# Nanobody substitutions against a Bacillus DUF2513 domain-containing protein

The target was this sequence from a Bacillus DUF2513 domain-containing protein: MKRNIELQKEILLFLEEKEDIKPLPVECMNLPSITVEDTTDPNFIPLFYQVKLLKEEGLIEANISNGDCHTVFNLTSSGQDKVQFIKNDTLFNRTLDVFKKQALPITITLLADYAKSGSVILTV

The starting binder was this nanobody (VHH): EVQLVESGGGLVQAGESLRLSCAASGSDFRKLSFGWYRQPPGKQREGVAAITIGSYPMYAESVKGRFAISKANAKNTVYLQMNSLRPEDTAVYYCKVTDGNRLYWGQGTQVTVSS

Computed backbone of the complex, before any changes:
């Protein structure tokens, strides 16, 4: 399974507008790039994996450990900062294009950091 | 329980426009997030557009610049304006709603675009 940056962008935009702190099953998100009917849908695991990556990046709160729970809660403070960058479609797409042309690692965090500083700061 | 009714489908020629409507009842409409999805003949259902509770629109790449989703709170209705229609846009279009706990699907409306 691969990182899907466009789907991750959609997840962040959806969660920014979530107005409660209750757990939401991942399949209940309205995302234009994917639809998931239930946990048996072949698209469930691809969506779940993107949620897992965003949680590991520290951008969202979710309960996905051990496969027992498949819920999202809200953006973290860092996720709120990053969502402001991705709302600027021109800047987001330019930054993404730069990373693709240079074969750089593509994450929401790295794209946002580049857009803020005007350079890539890779600490790996 | 949320109930959904899609309408506005039909037969059109390539390059023409249609406007789909999704009327919702049974919950506070302002707190609902909506998505439009479609199932082309012989294919799996796919995403088209979504709109957040705060009316932020998102689109699948294949429809960006041609389709526009909007949320009319006063009318309890979400619209999908479909411009520059192509034969590959032929599908049953479904409205999907989430209220923060559950998801609900409409019955679907057929859109057919002839070349």
């Amino acid at each position: 399974m691969k990182r899907n940056i466009e789907l991750q962008k959609e997840i962040l935009l959806f969660l920014e507008e979530k107005e409660d702190i209750k757990p939401l099953p991942v399949e209940c998100m309205n995302l234009p790039s994917i639809t998931v009917e239930d946990t048996t849908d072949p698209n469930f695991i691809p969506l779940f994996y993107q949620v897992k990556l965003l949680k590991e990046e520290g951008l969202i709160e979710a309960n996905i450990s051990n496969g027992d729970c498949h819920t999202v809660f809200n953006l973290t403070s860092s996720g709120q900062d990053k969502v402001q960058f991705i709302k600027n479609d021109t800047l987001f797409n330019r930054t993404l294009d730069v990373f693709k042309k240079q074969a750089l690692p593509i994450t929401i965090t790295l794209l946002a950091d580049y857009a803020k500083s005007g350079s890539v700061i890779l600490t790996v | 329980e949320v109930q959904l009714v899609e309408s506005g489908g039909g037969l059109v020629q390539a390059g023409e426009s249609l406007r789909l409507s999704c009327a919702a009842s049974g919950s506070d409409f302002r707190k609902l997030s909506f998505g439009w999805y479609r199932q082309p003949p012989g294919k799996q259902r796919e995403g088209v557009a979504a709109i957040t509770i705060g009316s932020y629109p998102m689109y699948a790449e294949s429809v960006k610049g041609r389709f526009a989703i909007s949320k009319a709170n006063a009318k309890n209705t979400v619209y999908l304006q479909m411009n520059s229609l192509r034969p590959e846009d032929t599908a049953v279009y479904y409205c999907k709603v989430t209220d923060g706990n559950r998801l609900y699907w409409g019955q679907g409306t057929q859109v057919t675009v002839s070349s």

Residues are numbered sequentially along each chain, not by an antibody scheme. The site was an acidic surface of helices and loops. The binder's CDR2 lay against target E10, L13, E17 and E19, while CDR3 met the stretch from target E27 to N30. Binder S33, Y37, A50 and K96 surrounded target N30, and framework R45 formed a salt bridge with target E37.

Structures and rankings alike came from computation, with nothing measured at the bench. Each trial was built on the running best and compared with it.

## Trial 1: G35->L and M58->K

With G35->L and M58->K, the design ranked far worse than the start. Binder G35 had grazed target N30, and M58 had rested against target E10, L13 and P32. The variant could not be placed reliably. Leucine may have crowded N30, or lysine may have put a charge on a partly hydrophobic patch.

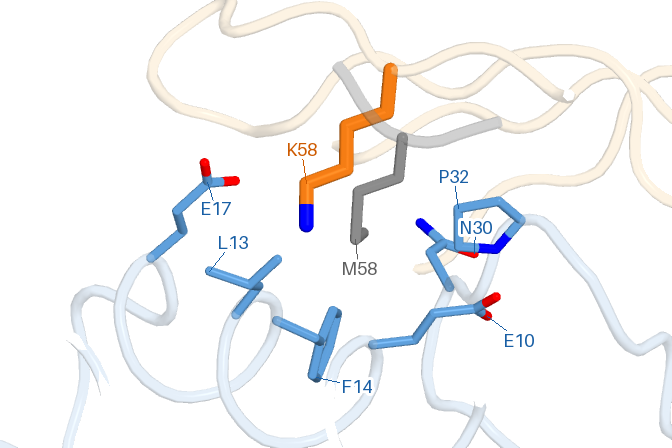
Binder M58->K near target E10, L13, F14, E17, N30 and P32, with the old side chain gray, the new one orange and target residues blue. Here and below, any dashes link polar atoms that lie close in one sampled model; some don't hold up in repeat predictions, and the text doesn't count them.

## Trial 2: I53->P and G100->H

The pair I53->P and G100->H ranked better and became the running best. In CDR2, I53 had touched target E19, whereas proline sat against target E17. In CDR3, G100 had brushed target P23 and L24, and histidine found no lasting partner. Neighboring binder N101 gained a hydrogen bond to the target P23 backbone and contact with P25, while binder K96 and L103 lost contacts with target E27. Proline may have stiffened its loop, but this trial alone could not assign credit.

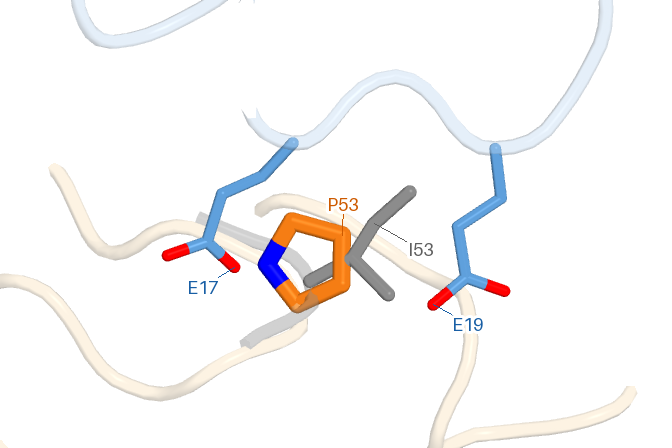
Binder I53->P beside target E17 and E19.

## Trial 3: P53->K

P53->K ranked worse. Lysine kept the contact with target E17, added hydrogen bonds to it and formed a salt bridge with target E19. Those gains did not explain the result. Proline's restraint on the backbone may have been worth more than bonds from a flexible residue.

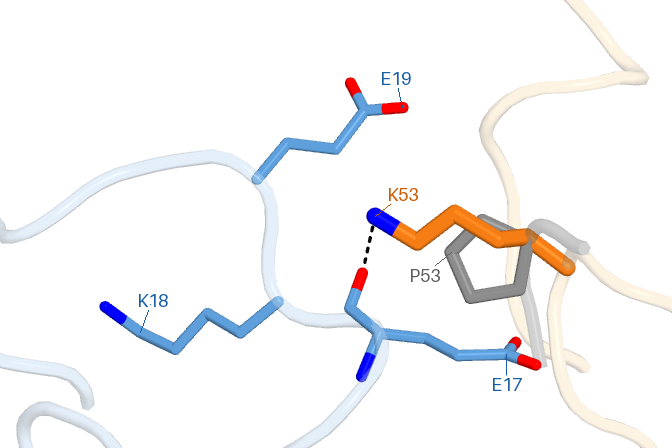
Binder P53->K with target E17, K18 and E19.

## Trial 4: T52->A

The design ranked worse with T52->A. This CDR2 threonine had both touched target E17 and hydrogen-bonded to it. Alanine, lacking a hydroxyl, kept only the packing. The missing bond was a plausible cause, although contacts also shifted elsewhere, including loss of the bond from binder N101 to target P23.

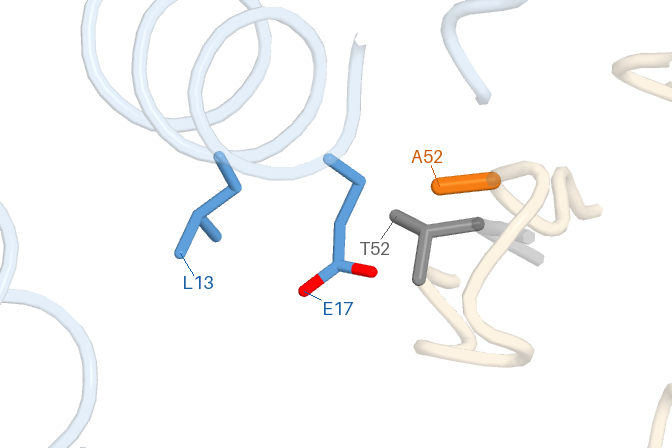
Binder T52->A near target L13 and E17.

## Trial 5: T98->K and L103->Y

Together, T98->K and L103->Y ranked far worse. Both original CDR3 residues had leaned on target C28, with T98 also hydrogen-bonding to its backbone. No dependable arrangement emerged for the variant. A long lysine may not have fitted threonine's space, though it was not tested alone.

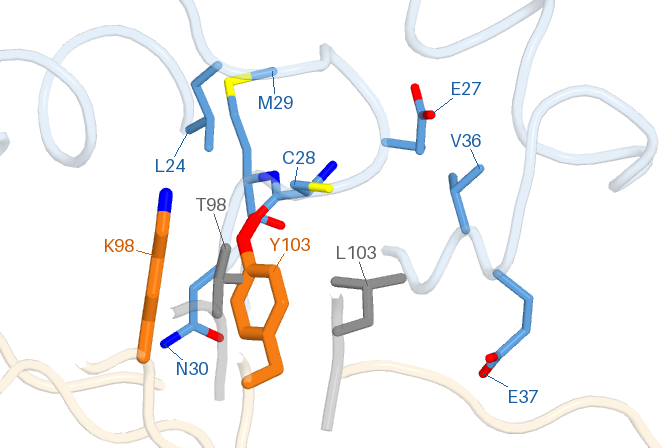
Binder T98->K and L103->Y around target L24, E27, C28, N30 and E37.

## Trial 6: T52->H

T52->H ranked worse than the running best. Histidine reached target F14 and N30 as well as E17, but the hydrogen bond to E17 disappeared, as did the one from binder N101 to target P23. A smaller and a larger replacement had now shared those losses, suggesting that threonine's well-placed hydroxyl mattered more than broader contact.

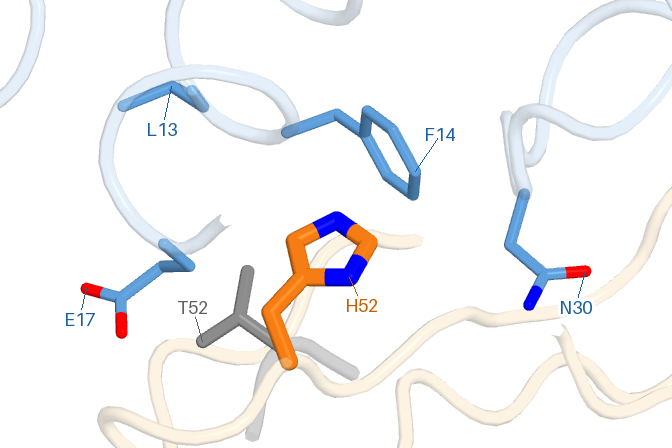
Binder T52->H among target L13, F14, E17 and N30.

## Trial 7: G54->D and N101->D

Combining G54->D with N101->D gave a design that ranked far worse. The backbone of binder G54 had bonded to target E17, and N101 had engaged target P23 and P25. The new complex was too uncertain to read. Repulsion between added carboxylates and the acidic site was a reasonable guess, without singling out either substitution.

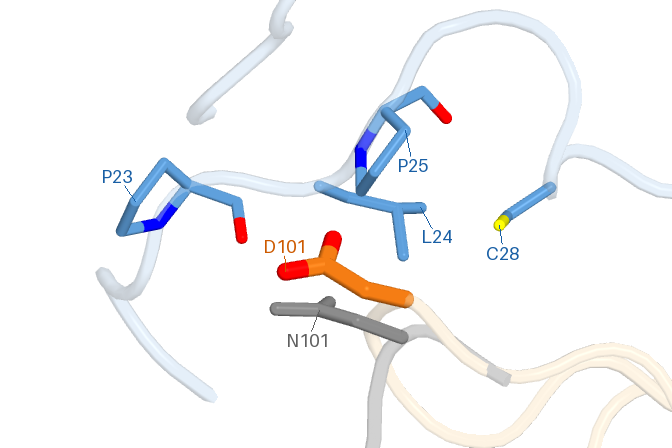
Binder N101->D, overlaid on the earlier design's pose, with target P23, L24, P25 and C28.

## Trial 8: G54->R

G54->R ranked better and was carried forward. Arginine preserved the backbone hydrogen bond to target E17, laid its side chain against that residue and formed a salt bridge with target E19. A long, positive side chain apparently suited these glutamates, adding an interaction without sacrificing the existing one.

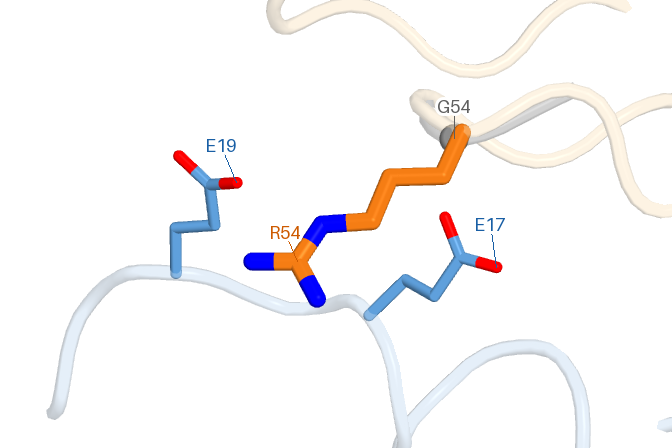
Binder G54->R beside target E17 and E19.

## Trial 9: Y59->V and L103->Y

The ranking was essentially unchanged by Y59->V and L103->Y, so neither was kept. Binder position 59 stayed at the fringe, near target P32. Y103 retained contact with target C28 and added a hydrogen bond to the target E37 backbone. Other gains came alongside a lost contact between binder S33 and target F14. Tolerance of Y103 here made T98->K the likelier problem in trial 5.

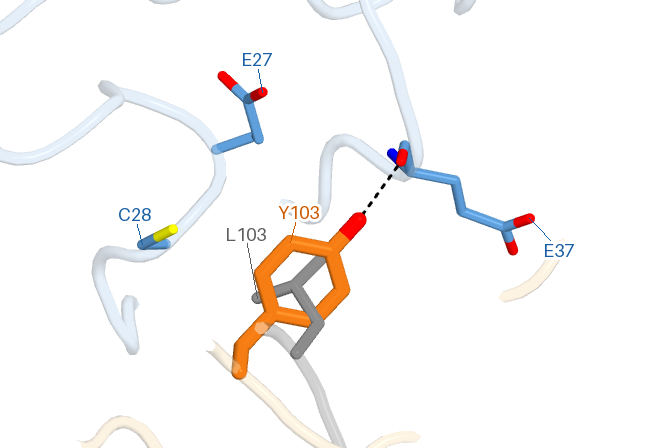
Binder L103->Y with target E27, C28 and E37.

## Trial 10: F34->L and L103->A

A design carrying F34->L and L103->A ranked better and took over as the running best. CDR1 position 34 only skimmed target N30 before and after, and A103 still touched target C28. The gains were nearby: binder K96 settled against target C28 and N30, and binder T98 against target L24. Smaller side chains may have let CDR3 sit closer, but their contributions were not separated.

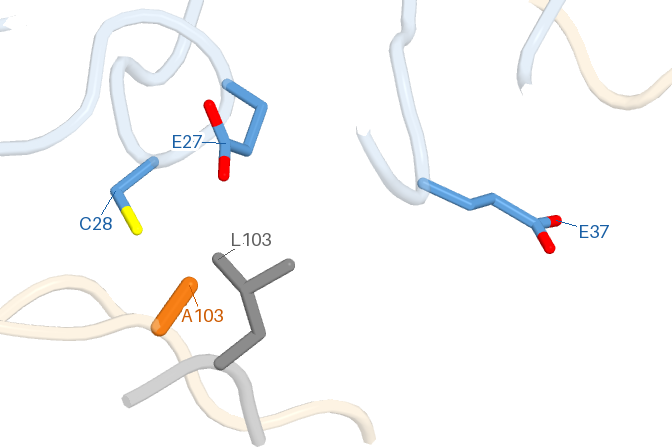
Binder L103->A near target E27, C28 and E37.

## Trial 11: P53->I

Restoring the original residue with P53->I ranked worse. Proline's packing against target E17 gave way to a backbone hydrogen bond, and binder S33 lost contact with target F14. This isolated reversal supported the idea that proline had contributed in trial 2.

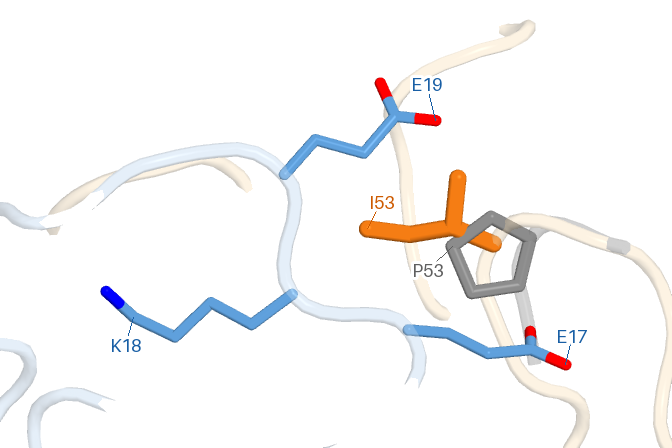
Binder P53->I beside target E17, K18 and E19.

## Trial 12: K31->H and K96->Y

K31->H with K96->Y ranked far worse. Binder K31 had hardly reached target E19, but K96 had hydrogen-bonded to the backbone of target E27 and M29 while lying along C28 and N30. The variant had no trustworthy placement. Losing K96 seemed the likelier cause, since a rigid tyrosine cannot easily mimic an ammonium group held between backbone carbonyls.

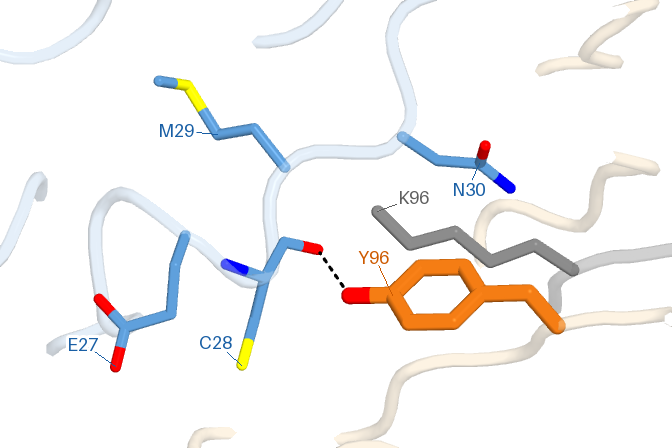
Binder K96->Y with target E27, C28, M29 and N30.

## Trial 13: K31->R and P53->Y

After K31->R and P53->Y, the design ranked far worse. R31 formed a salt bridge with target E19, and Y53 spread across target F14, E17 and K18, but binder T52 lost its hydrogen bond to E17. Exchanging proline for a bulky ring may have disturbed CDR2, although arginine's share remained unknown.

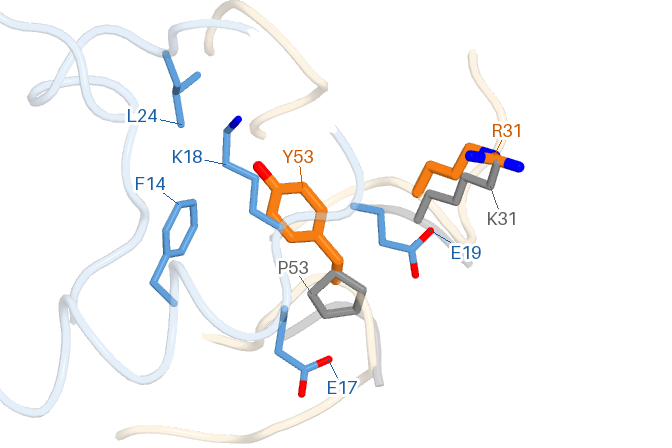
Binder K31->R and P53->Y near target F14, E17, K18, E19 and L24.

## Trial 14: S33->T and T98->A

The substitutions S33->T and T98->A ranked far worse. T33 kept its contact with target F14 and its backbone bond to target N30, but lost serine's side-chain bond to N30. A98 still touched target C28, yet gave up target L24 and the hydrogen bonds to N30 and the C28 backbone. New bonds from binder Y56 and K96 did not compensate. Precisely placed hydroxyls around N30 probably mattered, though either substitution could have dominated.

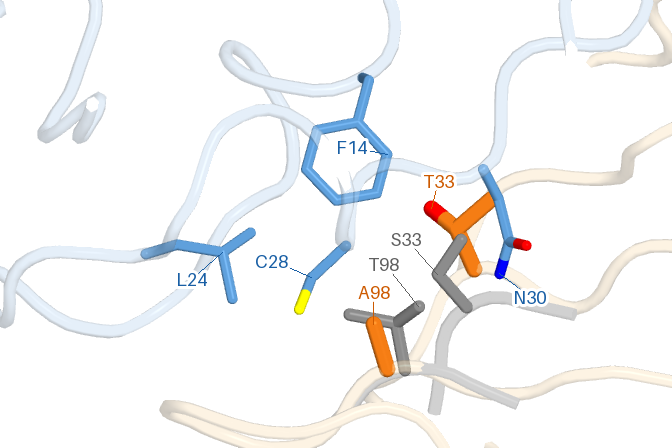
Binder S33->T and T98->A around target F14, L24, C28 and N30.

## Trial 15: Y59->F and T98->F

Pairing Y59->F with T98->F ranked far worse. Binder Y59 had been marginal to the interface, whereas T98 had engaged target L24, C28 and N30. The prediction gave no reliable new contacts. Because position 59 had tolerated valine, suspicion fell on F98, which added bulk and removed a bonding hydroxyl.

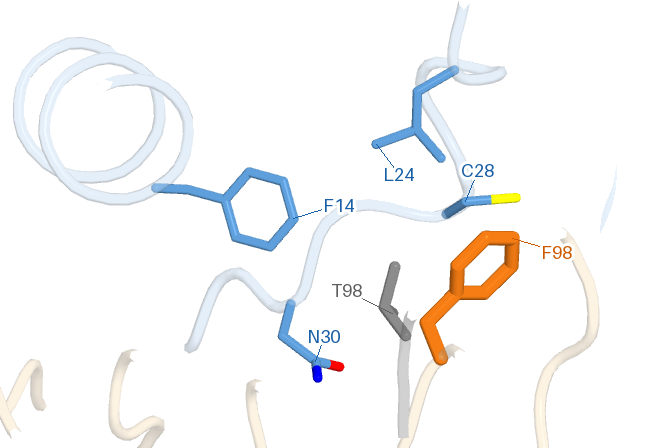
Binder T98->F among target F14, L24, C28 and N30.

## Trial 16: P53->L

On its own, P53->L ranked far worse. Leucine traded proline's packing against target E17 for a backbone hydrogen bond to it and contact with target E19. That did not account for so large a drop, but the result again fitted a preference for proline's constrained shape.

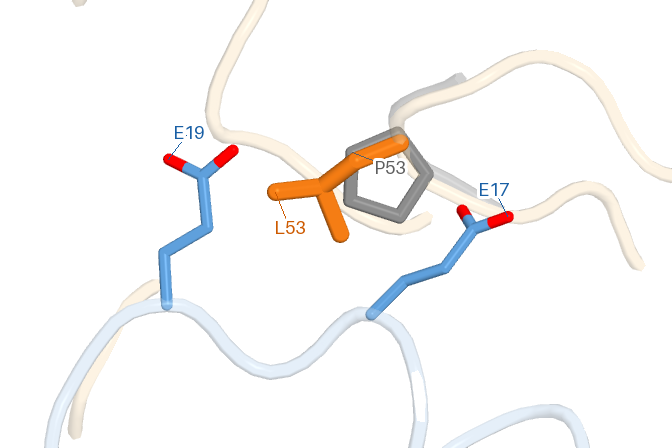
Binder P53->L beside target E17 and E19.

## Trial 17: G35->N

The G35->N variant ranked far worse. Glycine had made only glancing contact with target N30, and with asparagine the binder's position became uncertain. Together with trial 1, this suggested little room at position 35 for a larger residue, polar or hydrophobic.

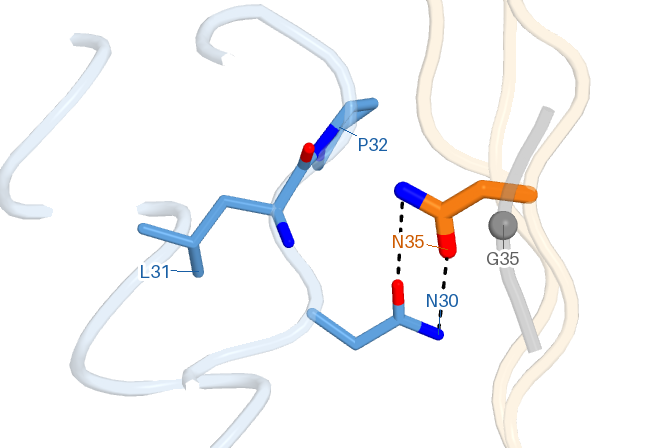
Binder G35->N near target N30, L31 and P32.

## The overall best design

The design from trial 10 finished on top, carrying F34->L, I53->P, G54->R, G100->H and L103->A. It ranked far better than the start, and its interface was predicted with confidence.

Its sequence was: EVQLVESGGGLVQAGESLRLSCAASGSDFRKLSLGWYRQPPGKQREGVAAITPRSYPMYAESVKGRFAISKANAKNTVYLQMNSLRPEDTAVYYCKVTDHNRAYWGQGTQVTVSS

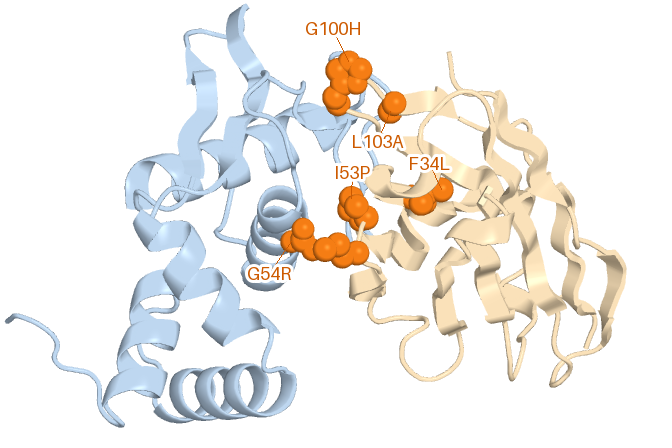
The whole final complex, with the target pale blue, the binder pale orange and side chains that differ from the start as orange spheres.

## What this target wanted from a binder

Facing target E17 and E19, the predictions favored a CDR2 with a small hydrogen-bonding threonine at 52, proline at 53 and a positive arginine at 54. Binder Y56 and M58 supplied nonpolar surface beside target L13.

Around target C28 and N30, they favored keeping the hydroxyls of binder S33 and T98, the backbone-binding K96 and the minimal G35, though only G35 was tested alone. The smaller L34 and A103 helped as a pair. Binder Y37 and R45 held polar contacts with target N30 and E37, respectively, but were never varied.

The predictions argued against replacing binder P53 or T52 and against enlarging position 35. Paired substitutions also cautioned against bulk at binder position 98, tyrosine at 96, lysine at 58 and added acidic residues. Extra contacts did not improve the ranking when they came at the cost of the proline or the hydrogen bond from T52.